Side-chain changes in a nanobody modelled against acetylglutamate kinase

A surface that mixes charged and nonpolar groups poses a chemical problem: a binder must cover the hydrocarbon without stranding charges away from water. The site considered here, on acetylglutamate kinase from Bacteroidota, presents such a mixture across loops and a helical segment. Both the structures and the effects on binding come from computer models, and none has been measured.

The target sequence, which may be one domain of the enzyme, is: MHLIYSFEKAGVLEDATDDNSVIRNINPLIYRSLKERQKVFAGMIPKLDNAFEAIRSGVSKVIIGKGEQLAELITGTAGTTITDAA

The starting nanobody is: QVQLVESGGGLVQAGGSLRLSCAASGFTGSVWRMEWYRQAPGKEREGVAEISSRGHGTRYADSVKGRFTISRDNAKNTVYLQMNSLKPEDTAVYYCNVVERDRDGFLNFYWGQGTQVTVSA

Modelled complex:
């Protein structure tokens, strides 16, 4: 099962001040490093926590991105993909 | 394909020094940031040092400030970690991390296989 989370940015930004810093894939290790760096803007933390909770509950992956890009989110050509893969 | 080759680990006495290297190749895009992480037995992997290509300079974990120095050679896409005044608490597997901006503008994270550093009392 795949979930798509609609978001105001094109995906999860590595640098909240740079709209061109969209991260392609996030796993738990990358998520921890992003939190350590304190560059993920605070509104993103709840979405990421919810995404990983869904993964733990049996969802295969979560895709975060702009609703306007739905087709690209479904095909994996836009947005940030969240999985528990190493 | 992307390859990260780490080297420089080993066994050293407390108070000694080691220099780690990580050579990065095979990127289709550009290097955004280079970092060192470490993982001690029974602990989570933690950030040690970072150096960015955007001129933000360097950042260090508090536990290593003043003792470790990260540097890079942009011509070789190689990052170094000079570790001085080593303590037994620094014993860990040290991992190189490279963040690439690919041709589509996305950031991708790559990890090396790690190099063991063991500091004896």

Residues are numbered sequentially along each chain, without an antibody numbering scheme. All mutations are in the nanobody. Each mutant is made from and compared with the reference, the best design so far, which is initially the starting nanobody.

The first mutant changes arginine 54 to lysine in CDR2, and arginine 101 to tyrosine and phenylalanine 106 to methionine in CDR3. Both arginines form salt bridges with target Asp18, and Arg101 also hydrogen-bonds to the backbone of target Asn20. Phe106 lies against the target's Val22, Arg24 and Ala78. Predicted binding is much weaker, and no reliable pose emerges. Disturbing both partners of Asp18 may contribute, but the three effects cannot be separated.

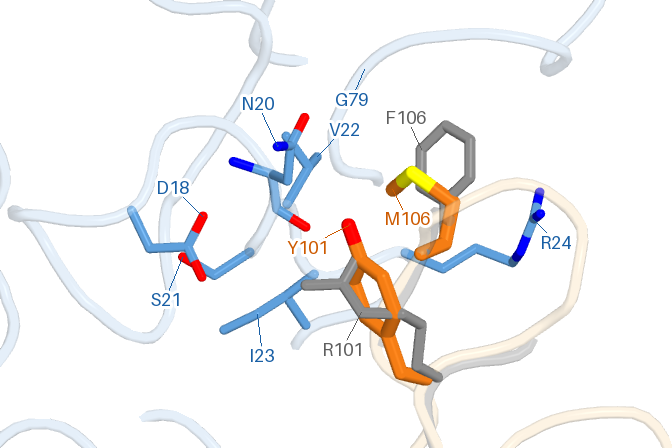
Phenylalanine 106 to methionine and arginine 101 to tyrosine, overlaid on the reference pose near target Asp18, Asn20 and Arg24, with old side chains gray, new ones orange and target residues blue. Dashes in these pictures mark polar contacts in a single prediction; the description keeps to bonds found in a majority of the models.

The second mutant changes isoleucine 51 to serine, at a CDR2 position with no steady target contact, and phenylalanine 106 to tyrosine, beside the target's Val22, Arg24 and Ala78. Predicted binding is stronger, and both mutations enter the reference. Tyr106 still rests on Val22 and Arg24, and it gains a hydrogen bond to the backbone of target Gly79. Adding a hydroxyl while keeping the ring plausibly suits this partly polar spot, although Ser51, still without a steady contact, could help indirectly.

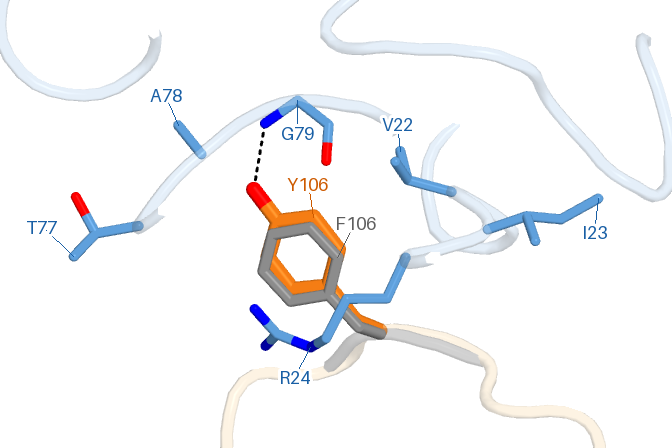
Phenylalanine 106 to tyrosine, with target Val22, Arg24, Ala78 and Gly79.

Three adjacent CDR3 residues change next: tyrosine 106 to serine, leucine 107 to phenylalanine and asparagine 108 to tyrosine. Tyr106 and Asn108 both touch target Arg24. Leu107 sits among the target's Glu14, Ser21, Val22 and Ile23, and its backbone hydrogen-bonds to the backbones of Val22 and Arg24. The result is much weaker predicted binding, with no dependable placement of the nanobody. Redistributing bulk along this stretch may upset the backbone pairing.

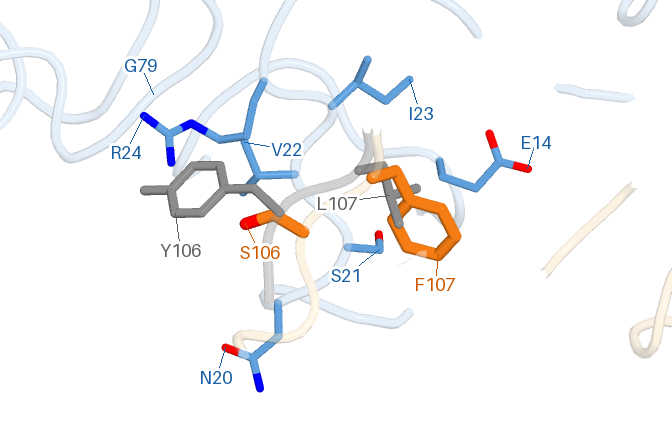
Leucine 107 to phenylalanine and tyrosine 106 to serine, with target Glu14, Val22, Ile23 and Arg24.

The fourth mutant combines glycine 47 to arginine, arginine 101 to isoleucine and tyrosine 106 to phenylalanine. In the reference, the backbone of framework Gly47 hydrogen-bonds to target Glu36, while Arg101 and Tyr106 bond to the target backbone at Asn20 and Gly79, respectively. Predicted binding weakens greatly, and the pose is uncertain. Neither isoleucine nor phenylalanine can make those side-chain bonds, and arginine may crowd the space that glycine leaves open.

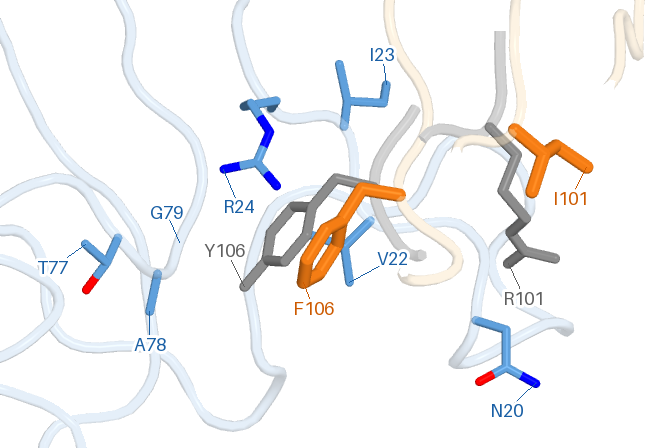
Tyrosine 106 to phenylalanine and arginine 101 to isoleucine, overlaid on the reference pose near target Asn20, Arg24 and Gly79.

Glycine 105 to threonine is then paired with tyrosine 106 to threonine. Gly105 only grazes the target's Asn20 and Val22, whereas Tyr106 covers Val22 and Arg24 and reaches Gly79. This mutant has weaker predicted binding. Thr105 hydrogen-bonds to Asn20 and Thr106 to Arg24, but position 106 loses Val22 and Gly79. The bond from nanobody Gly47 to target Glu36 also disappears, as does the salt bridge from nanobody Asp104 to Arg24. The new hydrogen bonds apparently do not repay these losses.

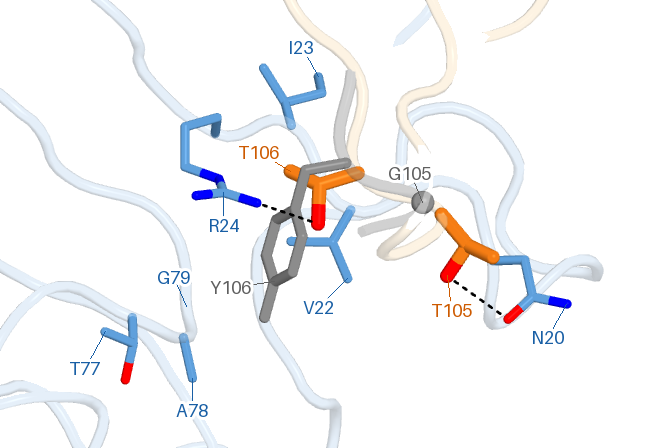
Tyrosine 106 to threonine and glycine 105 to threonine, with target Asn20, Val22 and Arg24.

The sixth mutant carries arginine 101 to leucine, tyrosine 106 to tryptophan and leucine 107 to arginine. The original residues line the target loop from Asn20 to Arg24, with Arg101 at the Asn20 end. Binding is predicted to be far weaker, and the model settles on no clear arrangement. Two larger neighbours and a lost hydrogen-bond donor may be more than this region accommodates.

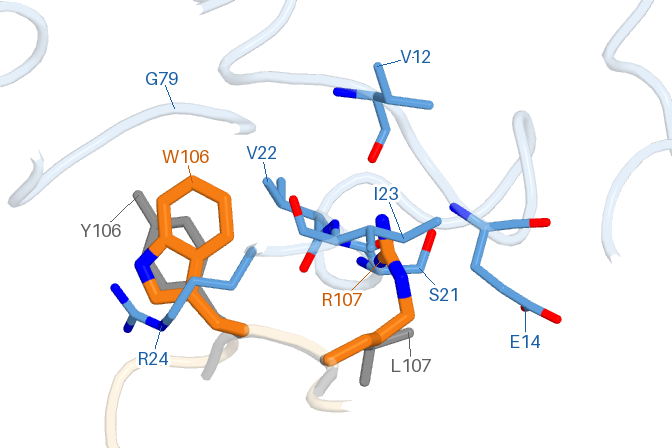
Leucine 107 to arginine and tyrosine 106 to tryptophan, overlaid on the reference pose near target Glu14, Val22 and Arg24.

In the seventh, glutamate 46 to asparagine accompanies tyrosine 106 to phenylalanine and leucine 107 to arginine. Framework Glu46 only brushes target Glu36, Tyr106 bonds to target Gly79, and Leu107 contacts target Glu14 and Ser21 through Ile23. Predicted binding is much weaker. Asn46 remains marginal, and Phe106 trades the Gly79 bond for contact with target Ala78. Arg107 keeps the backbone pairing and forms a salt bridge with target Asp18, but gives up packing on Val22. Elsewhere, nanobody Phe109 gains contact with Glu14, while Trp32 leaves target Ser21 and Arg101 loses its bond to target Asn20. The added arginine may compete with Arg101 for the same region.

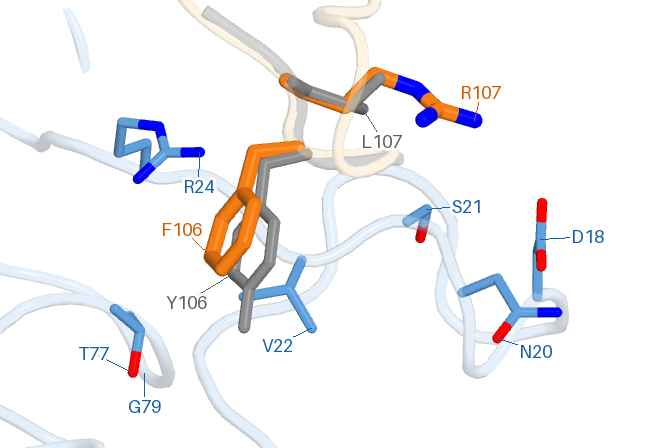
Leucine 107 to arginine and tyrosine 106 to phenylalanine, with target Asp18, Asn20, Val22 and Gly79.

Aspartate 102 to tyrosine and tyrosine 106 to glutamate alter two CDR3 partners of target Arg24: Asp102 forms a salt bridge with it, and Tyr106 lies against it. Much weaker binding is predicted, without a trustworthy pose. The nanobody's net charge is unchanged, so the placement of the acid and the ring may matter more than their mere presence.

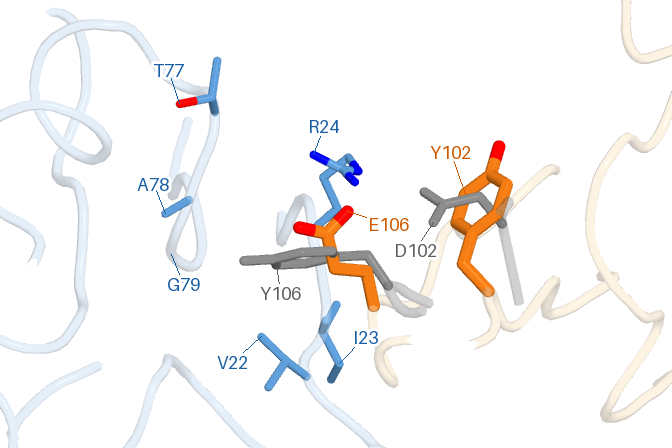
Tyrosine 106 to glutamate and aspartate 102 to tyrosine, overlaid on the reference pose near target Val22, Arg24 and Gly79.

The ninth mutant changes tyrosine 106 to proline and leucine 107 to glutamate, where both residues pack on target Val22 and Leu107 also meets Glu14 and Ile23. Predicted binding becomes far weaker, and the complex is poorly defined. Proline could distort the backbone next to the paired segment, and glutamate would bring a negative charge close to target Glu14.

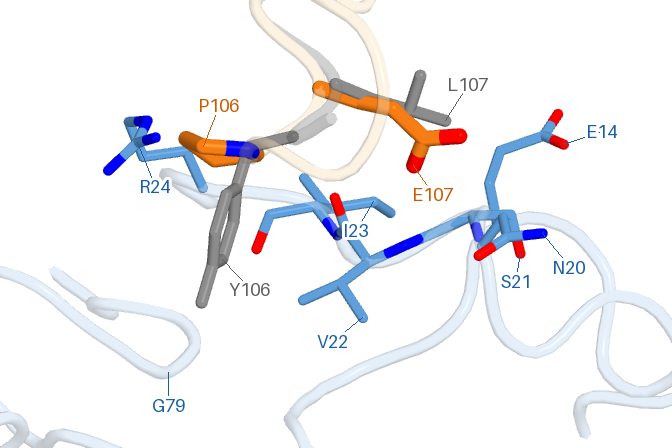
Leucine 107 to glutamate and tyrosine 106 to proline, overlaid on the reference pose near target Glu14, Val22 and Ile23.

Next come glycine 105 to aspartate and tyrosine 106 to serine. Gly105 skims target Asn20 and Val22, and Tyr106 spans target Val22, Arg24 and Gly79. The prediction is for much weaker binding, with no well-defined pose. Serine keeps a hydroxyl but lacks tyrosine's reach and packing surface, while aspartate may restrict a turn that glycine permits.

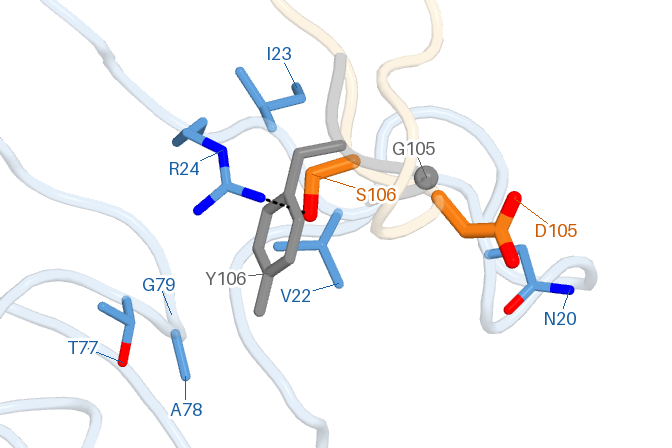
Tyrosine 106 to serine and glycine 105 to aspartate, with target Asn20, Val22, Arg24 and Gly79.

The eleventh mutant has glutamate 46 to aspartate, arginine 54 to proline and leucine 107 to arginine. Glu46 is at the fringe of target Glu36, Arg54 pairs with target Asp18, and Leu107 fits against target Glu14 and Ser21 through Ile23. Predicted binding is weaker. Asp46 forms a salt bridge with target Arg32 but lies near the like-charged Glu36, and Pro54 makes no steady contact. Arg107 bridges to both Glu14 and Asp18. As in the seventh mutant, it stops packing on Val22, and the contacts of nanobody Trp32 and Arg101 with target Ser21 and Asn20 are lost. This recurrence suggests that arginine gains its charge pairs at its neighbours' expense.

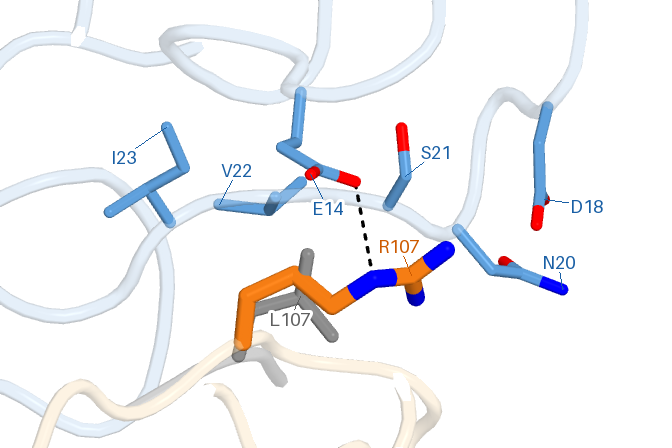
Leucine 107 to arginine, with target Glu14, Asp18, Asn20 and Val22.

Tyrosine 106 to tryptophan and leucine 107 to methionine form the twelfth mutant, replacing the two residues that cover the target from Ser21 to Arg24. Predicted binding is much weaker. Met107 reproduces leucine's contacts, and Trp106 spreads onto the target's Thr77, Ala78 and Gly79, though without the hydrogen bond. Nanobody Asp104 loses its salt bridge to Arg24, and Trp32 loses contact with Ser21. The larger ring may shift CDR3, but the contacts only partly explain so large a decline.

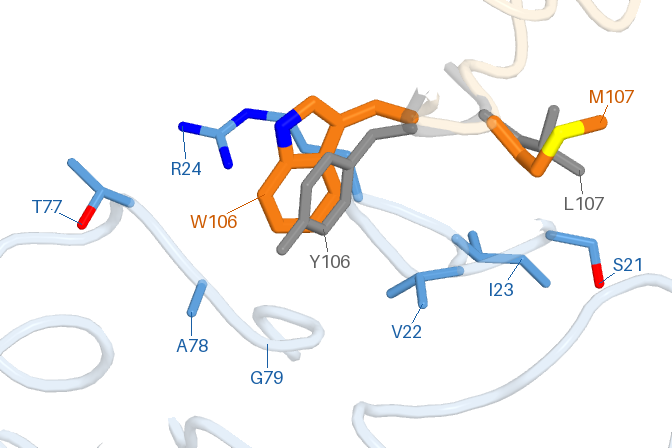
Leucine 107 to methionine and tyrosine 106 to tryptophan, with target Val22, Arg24, Thr77 and Gly79.

The thirteenth mutant changes glutamate 50 to phenylalanine, arginine 54 to serine and arginine 103 to serine. In CDR2, Glu50 forms a salt bridge with target Arg37 and Arg54 one with target Asp18; Arg103 in CDR3 has no steady partner. Predicted binding is much stronger, and this mutant becomes the reference. Phe50 packs against the target's Glu36, Arg37, Val40 and Phe41, while neither serine makes a steady contact. In the framework, Tyr37 now touches target Glu36 and hydrogen-bonds to the backbone of target Ser33, and the Arg45 backbone bonds to target Arg32. The ring probably covers nonpolar surface that glutamate left unused and seats the nanobody closer to the helix. Its share cannot be separated from that of removing two arginines.

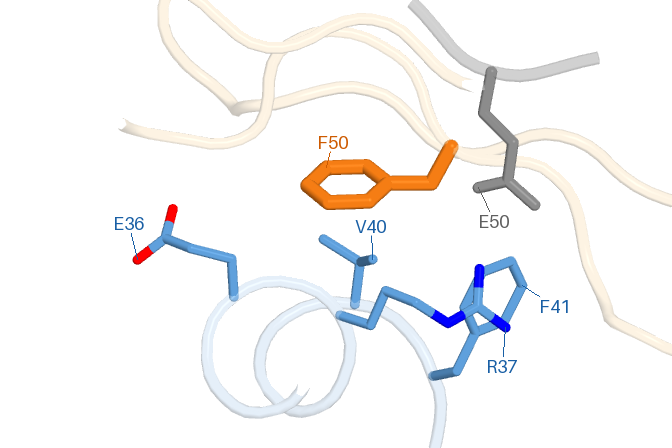
Glutamate 50 to phenylalanine, with target Glu36, Arg37, Val40 and Phe41.

Serine 51 to isoleucine, arginine 101 to leucine and serine 103 to tyrosine are then applied together. In this reference, the Ser51 backbone hydrogen-bonds to target Arg37, Arg101 engages target Asp18 and the Asn20 backbone, and Ser103 has no steady contact. Predicted binding is far weaker, and no convincing pose is found. Leucine can make neither of arginine's polar interactions, a plausible cause given that Arg54 is no longer there to pair with Asp18.

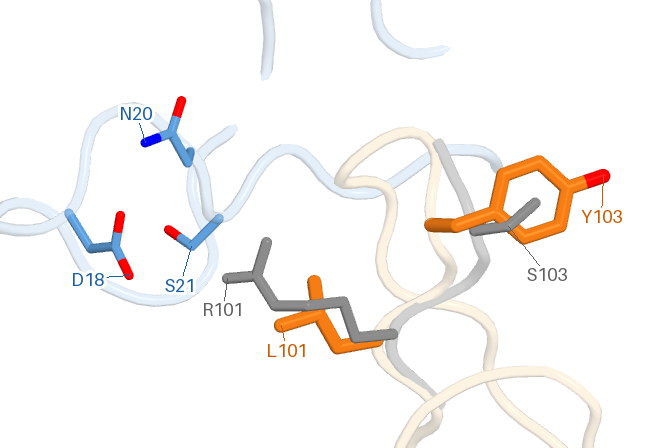
Arginine 101 to leucine and serine 103 to tyrosine, overlaid on the reference pose near target Asp18, Asn20 and Ser21.

The fifteenth mutant changes phenylalanine 50 to isoleucine and phenylalanine 109 to leucine. Phe50 covers the target's Glu36, Arg37, Val40 and Phe41, and Phe109 in CDR3 rests on its Ile23, Ile30 and Leu34. Much weaker predicted binding follows. Ile50 retains only Arg37, and Leu109 no longer reaches Leu34. Nanobody Trp32 loses its hydrogen bond to target Glu14, Arg33 stops packing on that residue, and Tyr37 loses its bond to target Ser33. Hydrophobicity alone seems insufficient, as the smaller side chains span less of each patch.

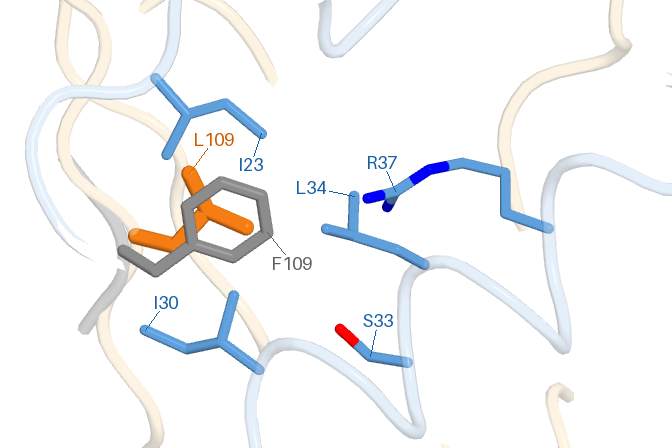
Phenylalanine 109 to leucine, with target Ile23, Ile30 and Leu34.

The sixteenth mutant combines phenylalanine 50 to isoleucine, serine 51 to proline and tyrosine 106 to tryptophan. Phe50 and Ser51 both meet target Arg37, and Tyr106 here packs on target Val22 and Arg24. Predicted binding is much weaker, with the pose unresolved. Ile50 and Trp106 have each appeared only in mutants with weaker predicted binding, and proline may additionally bend the backbone that bonds to Arg37.

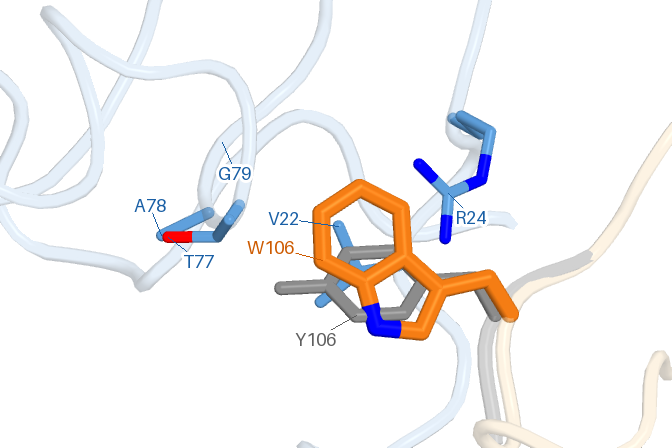
Tyrosine 106 to tryptophan, with target Val22, Arg24, Thr77 and Gly79.

The best design overall is the thirteenth mutant, which differs from the start by Phe50, Ser51, Ser54, Ser103 and Tyr106. Its interface is modelled with confidence, and its predicted binding is much stronger than the starting nanobody's.

Its sequence is: QVQLVESGGGLVQAGGSLRLSCAASGFTGSVWRMEWYRQAPGKEREGVAFSSSSGHGTRYADSVKGRFTISRDNAKNTVYLQMNSLKPEDTAVYYCNVVERDSDGYLNFYWGQGTQVTVSA

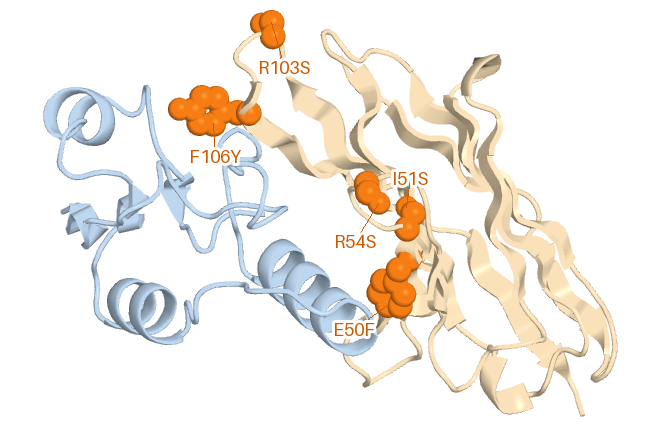
The whole final complex, with the target pale blue, the nanobody pale orange and the side chains that differ from the start as orange spheres.

The predictions favor a binder that grips both the target's helix and the loop before it. On the helix side, they favor aromatic rings at nanobody position 50, over target Val40 and Phe41, and at 109, over target Ile23, Ile30 and Leu34. Nanobody Glu35 supplies a salt bridge to target Arg37, and framework Tyr37, Arg45 and Gly47 add hydrogen bonds. Along the target loop, they favor leucine at 107, with its backbone paired to Val22 and Arg24, and tyrosine at 106, although its bond to target Gly79 is absent from the final model. Charged partners surround this core: nanobody Arg33 for target Glu14, Arg101 for Asp18, and Asp102 and Asp104 for Arg24. Small serines suffice at 51, 54 and 103.

The predictions disfavor shrinking the rings at 50 and 109, replacing Arg101 with an uncharged residue, placing a charge at 107, and putting either a small residue or tryptophan at 106. Because every mutant carries several mutations, these preferences are inferred from combinations. Across them, an added salt bridge or hydrogen bond tends not to improve predicted binding when it costs existing packing and neighbouring contacts.